Researcher: Which surface does this nanobody cover? The target is a co-chaperone DjlA N-terminal domain-containing protein from Flavobacteriia.

Target sequence: MKNNDWTREEFLAYVLLYAAHCDYFEDSAELNFILSKVDDKTFHRIHTEVVVDAEDQKLDKIQQYVSENNLSQSEKEAIIRDIKNVFFADGTVDIFEKNLFAVLKKIIG

Starting nanobody: QVQLQESGGGLVQAGGSLRLSCAASGRIDDNYAMGWFRQAPGKEREFVAAVHLSDDYTYNADSVKGRFTISRDNAKNTVSLQMNSLKPEDTAVYYCAAIELDPYTFGAKRYWGQGTQVTVSS

This is the structural model for those sequences.
């Protein structure tokens, strides 16, 4: 079922881990950034959730949280900035990441 | 290396209960989750439930919430899945899994048991 029980920090962790697109890590820059934004317990619990969720479920859960929670404009801007930092953490961004960023901006922004 | 040995599958009538167990051999540490996936004939393997070994946090798939409970025993190398209120759609091969949660591999490494059949008849 859709997960509207996330705290704000759990939602941030989920979105940033989703954006990191884990199958293609060559270094730890994206992971280190995420660990700078959320505490260790939240990271490990949400990491498990992201890993086990089916791919098509992930975006649906993000969209559901945004639709059910009233994020302020400043919260939205901060989240978008953090997503951008994940995508650009190693200084290179491919077309898939650009398209995903555009989708996440539309959902959250 | 992690090796997983499952037990407890079988045939049960709808509404009944089963308890699956999975013993891990080898070194498992706090960087793992252990849990269960299942695969019905003609379907992809799907997540059922997991427990995070660092703090015993549990996560269940929506389809089994309220009916299945994952737990660890005191030895911390065995997980169990208590399955209550079983339905025919729960019929599947159930696989124990250990998922390495190393931040640098981001959950890419998974170990699987041999699977145990659960069949729920109406």
């Amino acid at each position: 079922m859709k997960n509207n029980d996330w705290t704000r920090e759990e939602f941030l962790a989920y979105v940033l881990l989703y954006a990191a697109h884990c199958d293609y890590f060559e270094d730890s820059a994206e992971l280190n950034f995420i660990l700078s934004k959320v505490d260790d317990k939240t990271f490990h619990r949400i990491h498990t959730e992201v890993v086990v969720d089916a791919e098509d479920q992930k975006l649906d859960k993000i969209q559901q949280y945004v639709s059910e929670n009233n994020l302020s404009q400043s919260e939205k801007e901060a989240i978008i900035r953090d997503i951008k930092n994940v995508f650009f953490a190693d200084g290179t961004v491919d077309i898939f990441e650009k398209n995903l960023f555009a989708v996440l901006k539309k959902i959250i922004g | 290396q992690v090796q997983l040995q499952e037990s407890g599958g079988g045939l049960v009538q709808a509404g009944g209960s089963l308890r699956l167990s999975c013993a891990a051999s080898g070194r498992i540490d706090d960087n793992y989750a252990m849990g269960w996936f299942r695969q019905a004939p003609g379907k992809e393997r799907e997540f059922v439930a997991a427990v995070h070994l660092s703090d015993d946090y549990t996560y269940n798939a929506d389809s089994v919430k309220g009916r299945f409970t994952i737990s660890r025993d005191n030895a911390k190398n065995t997980v169990s899945l208590q399955m209550n209120s079983l339905k025919p759609e729960d019929t599947a091969v159930y696989y124990c899994a250990a998922i390495e949660l190393d931040p640098y591999t981001f959950g890419a490494k998974r170990y699987w048991g041999q699977g145990t059949q659960v069949t729920v008849s109406s």

Modeller: A largely helical one. The structures and binding effects here are all inferred by computation, not observed. With each chain numbered sequentially, the binder's CDR2 lies along the target helix bearing His44, Arg45 and Glu49, and binder Asp55 forms a salt bridge with that arginine. CDR3 covers a neighbouring patch that includes target Leu17, Leu31, Phe43 and His47, while framework Phe47 meets target Val52.

Researcher: What does the first step, Y59T in CDR2, do?

Modeller: It ranks far lower. Binder Tyr59 rests against target Glu49, and with threonine the complex cannot be placed reliably. The short, branched side chain probably fails to reach across to the helix.

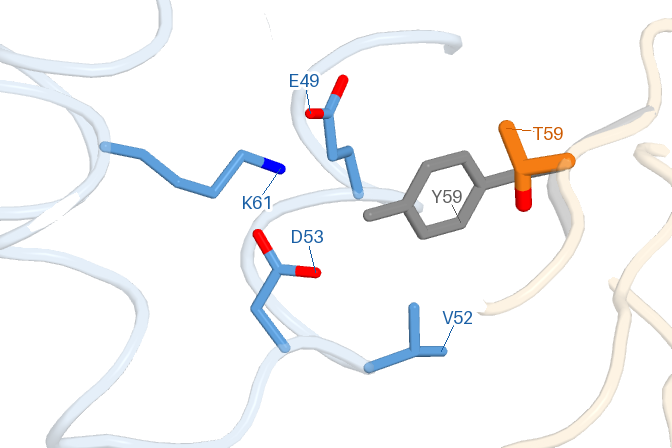
Y59T laid onto the earlier pose near target Glu49 and Val52, with the old side chain gray, the new one orange and target residues blue. Each close-up shows one of several predicted models, with close polar atoms joined by dashes; the description keeps to bonds found in a majority of the models.

Researcher: And G107I, in CDR3?

Modeller: Computed binding goes down. Binder Gly107 only grazes target His47 and Val51, and isoleucine leaves the pose uncertain. A side chain that branches so near the backbone may fit poorly here. The starting sequence remains the working design.

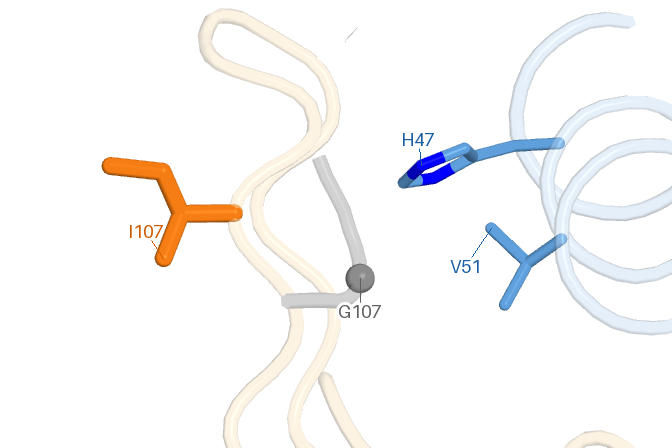
G107I laid onto the earlier pose, beside target His47 and Val51.

Researcher: How does P103I fare in the same loop?

Modeller: It is predicted to bind much more tightly and becomes the working design. Isoleucine meets target Leu31 and Phe43, as proline did, while binder Phe106 trades target Phe25 and His47 for His21 and Glu30. Isoleucine plausibly fills this hydrophobic patch better, and removing proline's ring may let the loop resettle.

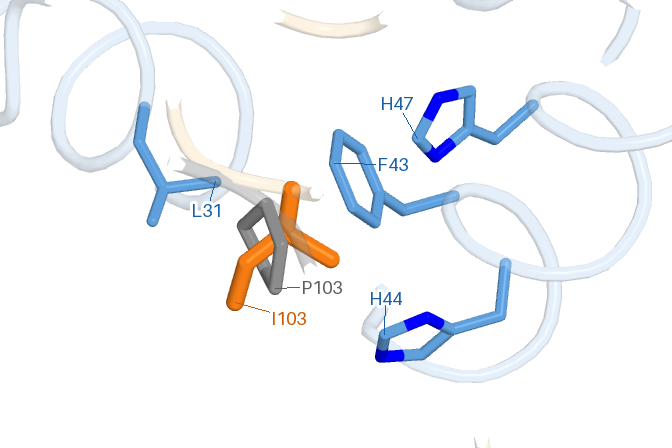
P103I with target Leu31, Phe43, His44 and His47.

Researcher: What about R110P, near the end of CDR3?

Modeller: Predicted affinity is far lower. Binder Arg110 hydrogen-bonds to the backbone of target Val51, and the proline variant has no dependable pose. Proline cannot donate that bond, and it may also distort the base of the loop.

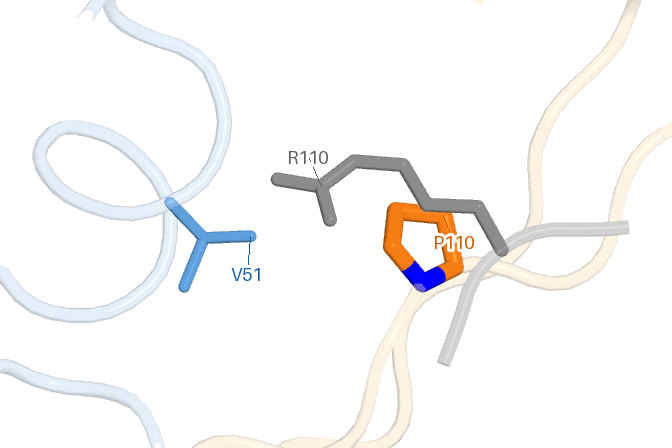
R110P and target Val51.

Researcher: What happens with H52R/D102F?

Modeller: The pair ranks far lower. Binder His52 lies against target His44 and binder Asp102 brushes target His47, but after both edits no clear arrangement emerges. Arginine could be repelled by target Arg45, or phenylalanine could upset CDR3; this step cannot separate them.

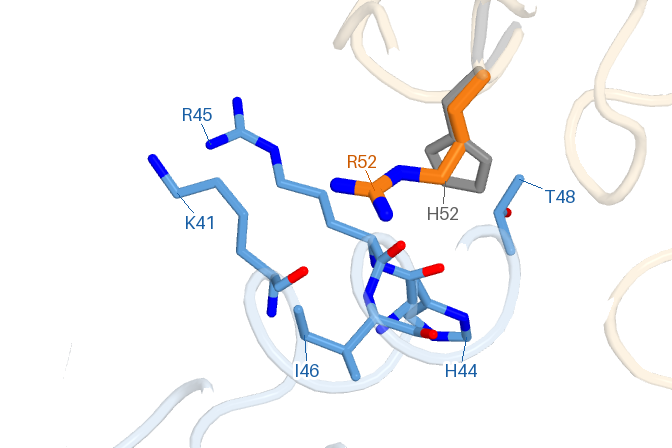
H52R laid onto the earlier pose, among target Lys41, His44, Arg45 and Thr48.

Researcher: And S54R, in CDR2?

Modeller: Computed binding goes up, so it joins P103I in the working design. Binder Ser54 has no lasting contact, whereas arginine reaches target His44. Binder His52 also gains a hydrogen bond to target Thr48, though binder Phe106 lets go of His21. The longer side chain seems to extend CDR2's hold along the helix.

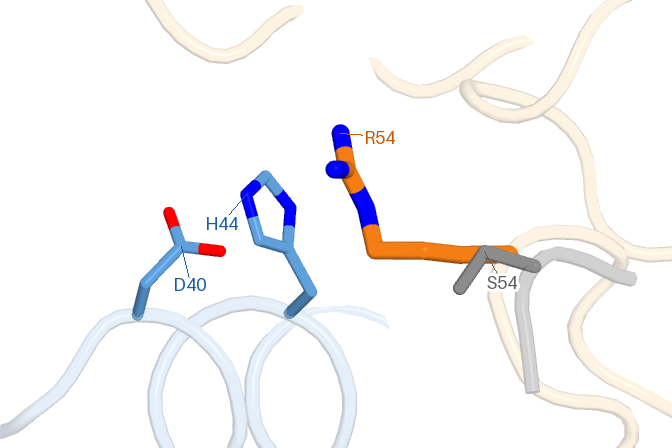
S54R with target Asp40 and His44.

Researcher: What comes of Y57F?

Modeller: It is predicted to be deleterious. Either ring at binder position 57 leans on target Arg45, and the variant even adds a salt bridge from binder Arg54 to target Asp40. The contacts do not explain the drop, though tyrosine's hydroxyl may suit these polar surroundings.

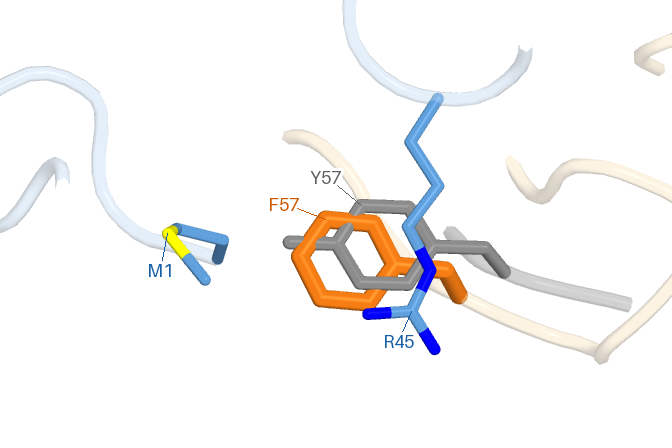
Y57F with target Met1 and Arg45.

Researcher: How about T105V, in CDR3?

Modeller: That variant is predicted to bind much more weakly. Binder Thr105 skims target Ala20, His21 and Glu26, while valine only skims Tyr24. Next door, binder Phe106 loses target Glu30, Ile34 and Phe43. Valine is about threonine's size, so the hydroxyl may be helping to position the loop.

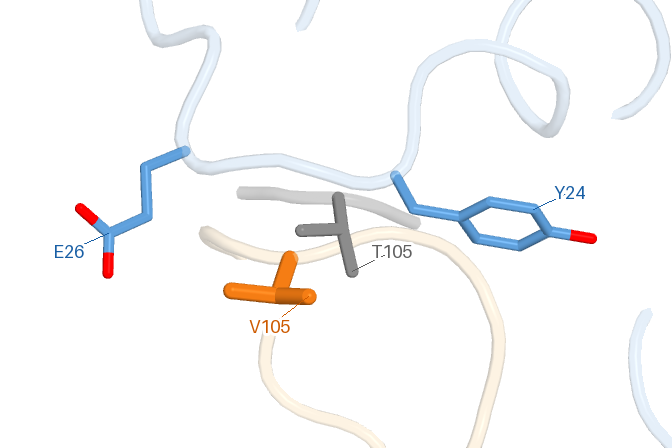
T105V with target Tyr24 and Glu26.

Researcher: What does F106I do?

Modeller: Predicted affinity is lower. In the working design, binder Phe106 nestles among target Leu17, Ala20, Glu30, Leu31, Ile34 and Phe43, with backbone hydrogen bonds to His21 and His47. Isoleucine keeps only Ala20 and Glu30, and binder Tyr104 loses target Leu31, although the Arg54 salt bridge to target Asp40 appears again. This largely hydrophobic pocket seems to need the bulk of a ring.

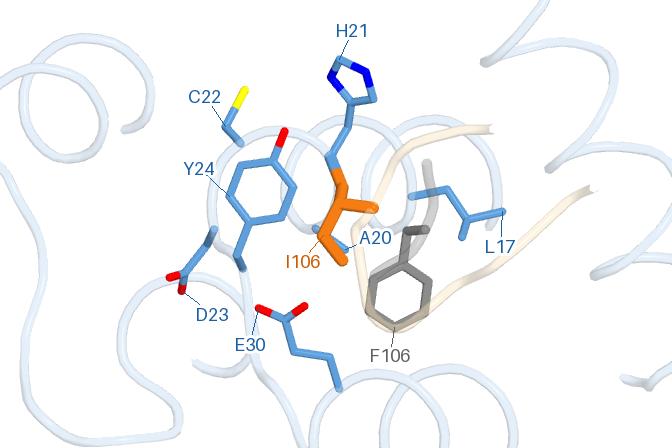
F106I with target Leu17, Ala20, His21 and Glu30.

Researcher: And Y59W/R110I together?

Modeller: They rank lower. Binder Tyr59 now hydrogen-bonds to the backbone of target Arg45 and lies across Arg45, Thr48 and Glu49. Tryptophan loses that bond and sits against Thr48 and Val52, while isoleucine at 110 gives up the bond to target Val51. Binder Phe37 picks up target Val52, but His52 loses its bond to Thr48 and Leu101 leaves Val51. Either edit could be responsible, since both remove a bond to the target's backbone.

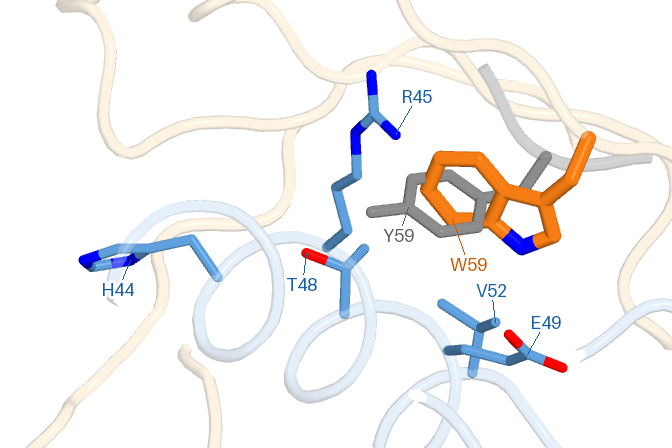
Y59W with target Arg45, Thr48, Glu49 and Val52.

Researcher: What about Y59E on its own?

Modeller: Computed binding goes down sharply. Tyrosine's ring and its bond to the backbone of target Arg45 are gone, and the binder's position becomes uncertain. Glutamate would also bring negative charge near target Glu49, but the threonine result suggests that losing the ring is costly in itself.

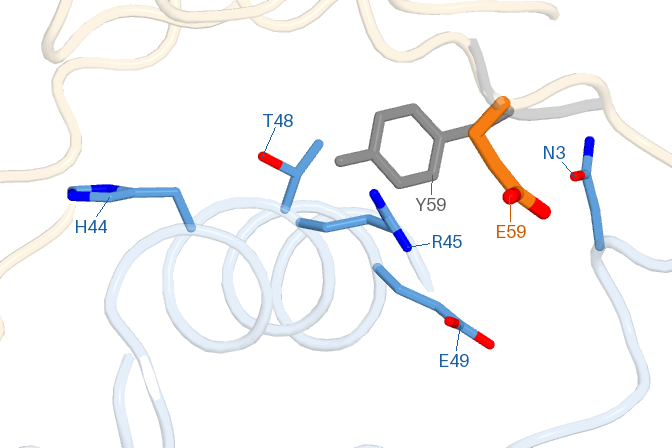
Y59E with target Arg45, Thr48 and Glu49.

Researcher: How does L101I, in CDR3, turn out?

Modeller: It is predicted to be strongly deleterious. Isoleucine keeps leucine's contacts with target His47, Thr48 and Val51 and adds His44. However, binder His52 loses its bond to Thr48, and binder Phe106 exchanges target Ala20 and Glu30 for Phe25. Moving the branch point apparently nudges both loops, so shape matters as well as hydrophobicity.

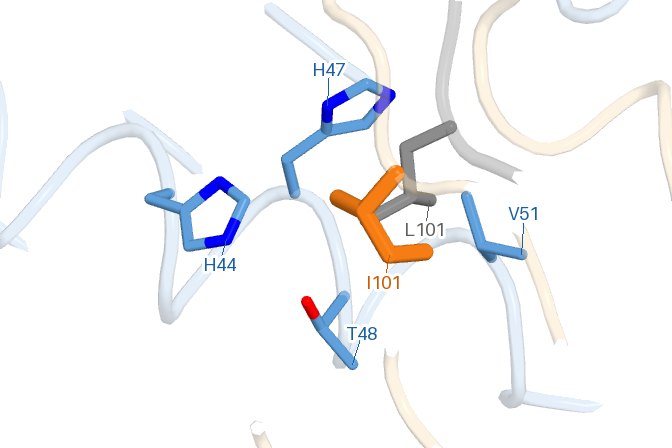
L101I with target His44, His47, Thr48 and Val51.

Researcher: What is the result of H52L/G107R?

Modeller: Predicted affinity is higher, and both edits enter the working design. Binder Leu52 gives up histidine's bond to target Thr48 and settles against His44 and Arg45. Where glycine made only glancing contact, binder Arg107 rests on target His21 and hydrogen-bonds to the backbone of His21 and Asp23. Binder Phe106 also regains His21. Unlike isoleucine, arginine is slender and can donate bonds to exposed carbonyls, which may suit this acidic loop. Neither edit appears alone, so the credit stays with the pair.

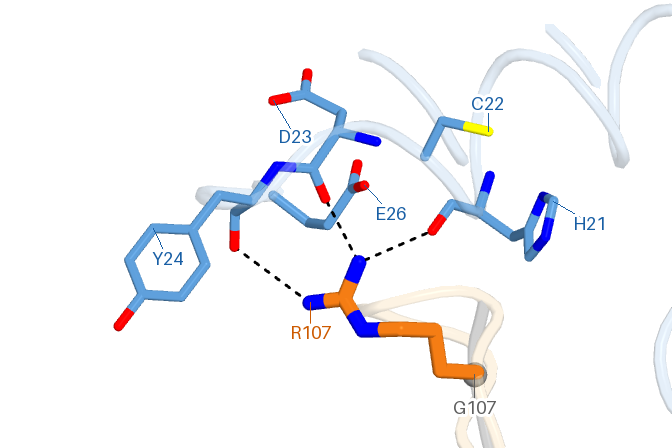
G107R with target His21, Asp23, Tyr24 and Glu26.

Researcher: And Y59G?

Modeller: It ranks far lower, with no trustworthy pose. Glycine leaves nothing to cover target Arg45, Thr48 and Glu49 or to reach the Arg45 backbone. Together with threonine and glutamate, this suggests that binder position 59 needs its aromatic side chain.

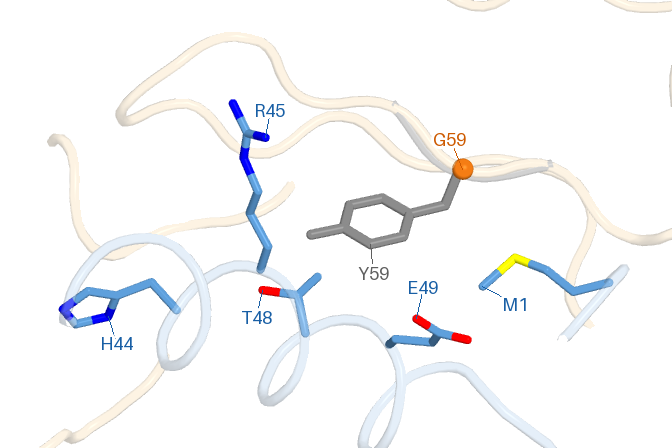
Y59G laid onto the earlier pose, beside target Arg45, Thr48 and Glu49.

Researcher: What does A33E do in CDR1?

Modeller: The variant is predicted to bind far more weakly. Binder Ala33 only just reaches target Thr48, and with glutamate the docking is unresolved. A light contact need not mean spare room: the larger, charged group may be forced into a tight space without a partner.

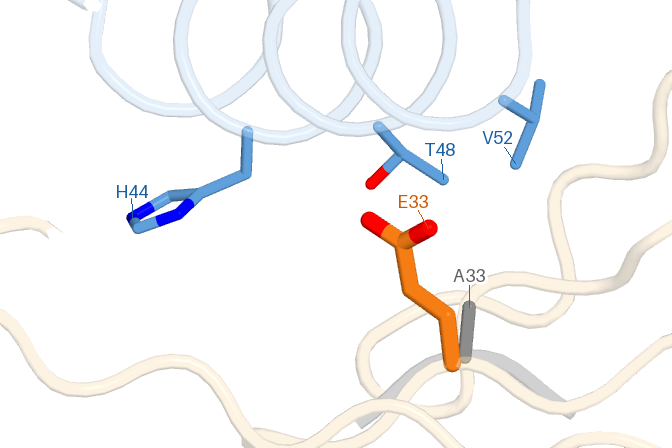
A33E laid onto the earlier pose, near target His44, Thr48 and Val52.

Researcher: How about R54S/D102S?

Modeller: Computed binding goes down a long way. Returning binder position 54 to serine removes its contact with target His44, while Ser102 brushes target His47 much as aspartate did. In CDR3, Ile103 and Tyr104 both lose target Leu31, and Phe106 loses His21. Undoing the earlier gain probably contributes, and Asp102 may help shape the loop, but their shares are unknown.

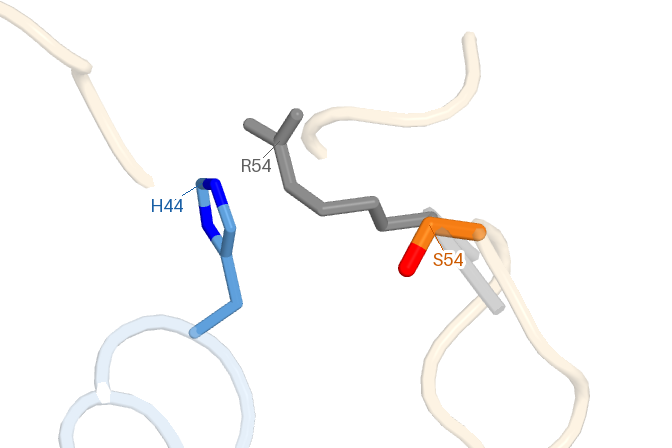
R54S and target His44.

Researcher: And L101Q/F106H?

Modeller: This pair is predicted to be strongly deleterious, and the binder shifts. Gln101 replaces leucine's nonpolar contacts with hydrogen bonds to target His47, Thr48 and the His44 backbone. His106 leaves the pocket for the stretch from target Phe25 to Ser28, bonding to its backbone. Binder Phe37, Arg54 and Ile99 gain contacts, but Tyr104 loses target Leu31, Thr105 loses Glu26, and Arg107 loses its bond to His21. The new hydrogen bonds apparently cannot repay the lost hydrophobic burial, though neither edit can be singled out.

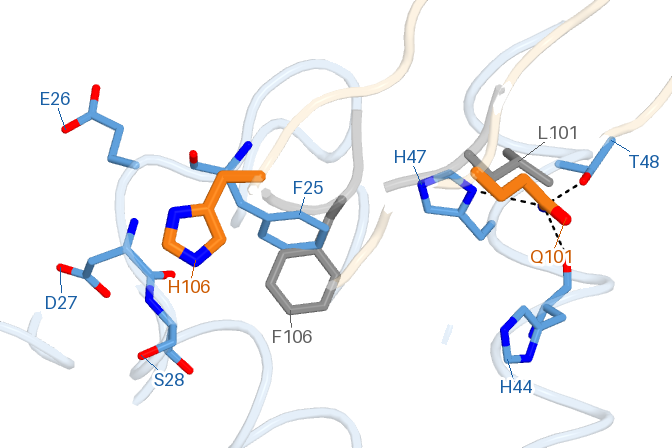
L101Q/F106H with the old binder laid onto the new pose, showing target Phe25 to Ser28, His44, His47 and Thr48.

Researcher: Which design comes out best overall?

Modeller: The one carrying H52L/S54R/P103I/G107R. It ranks far higher than the start, and its interface is predicted with confidence.

Final nanobody: QVQLQESGGGLVQAGGSLRLSCAASGRIDDNYAMGWFRQAPGKEREFVAAVLLRDDYTYNADSVKGRFTISRDNAKNTVSLQMNSLKPEDTAVYYCAAIELDIYTFRAKRYWGQGTQVTVSS

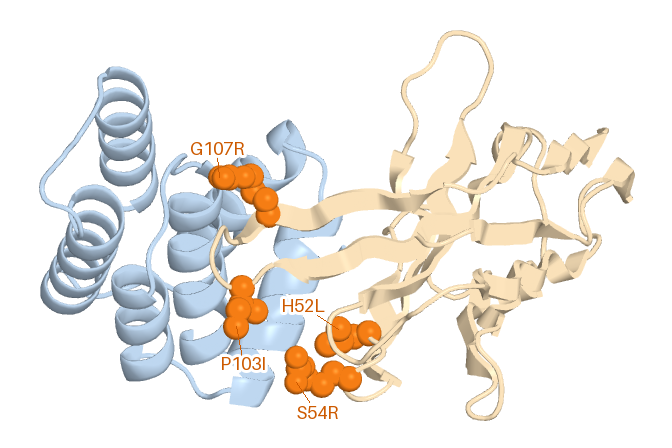
The whole final complex, with the target pale blue, the binder pale orange and the side chains that differ from the start as orange spheres.

Researcher: So what does this target want from a binder?

Modeller: The predictions favor well-fitted hydrophobic side chains in CDR3: Phe106 in the pocket lined by target Leu17, Leu31, Ile34 and Phe43, Ile103 against Leu31 and Phe43, and Leu101 over His47, Thr48 and Val51. Around these they favor polar residues, with Thr105 beside target Glu26 and Arg110 bonding to the backbone of Val51.

In CDR2 they favor Tyr59 for its ring and its bond to the backbone of target Arg45, Tyr57 beside that arginine, and Arg54 reaching His44. Binder Asp55 retains its salt bridge, though no step tests it. Leu52 against the helix and Arg107 bonding to the backbone of His21 and Asp23 are favored as a pair.

They argue against removing the ring at binder position 59, or placing glutamate at 33, isoleucine at 107 or proline at 110. Making 101 and 106 polar together is also disfavored. Even near matches, such as phenylalanine at 57, isoleucine at 101 and valine at 105, lower predicted affinity, so this surface appears to want the particular shape and polarity of each side chain.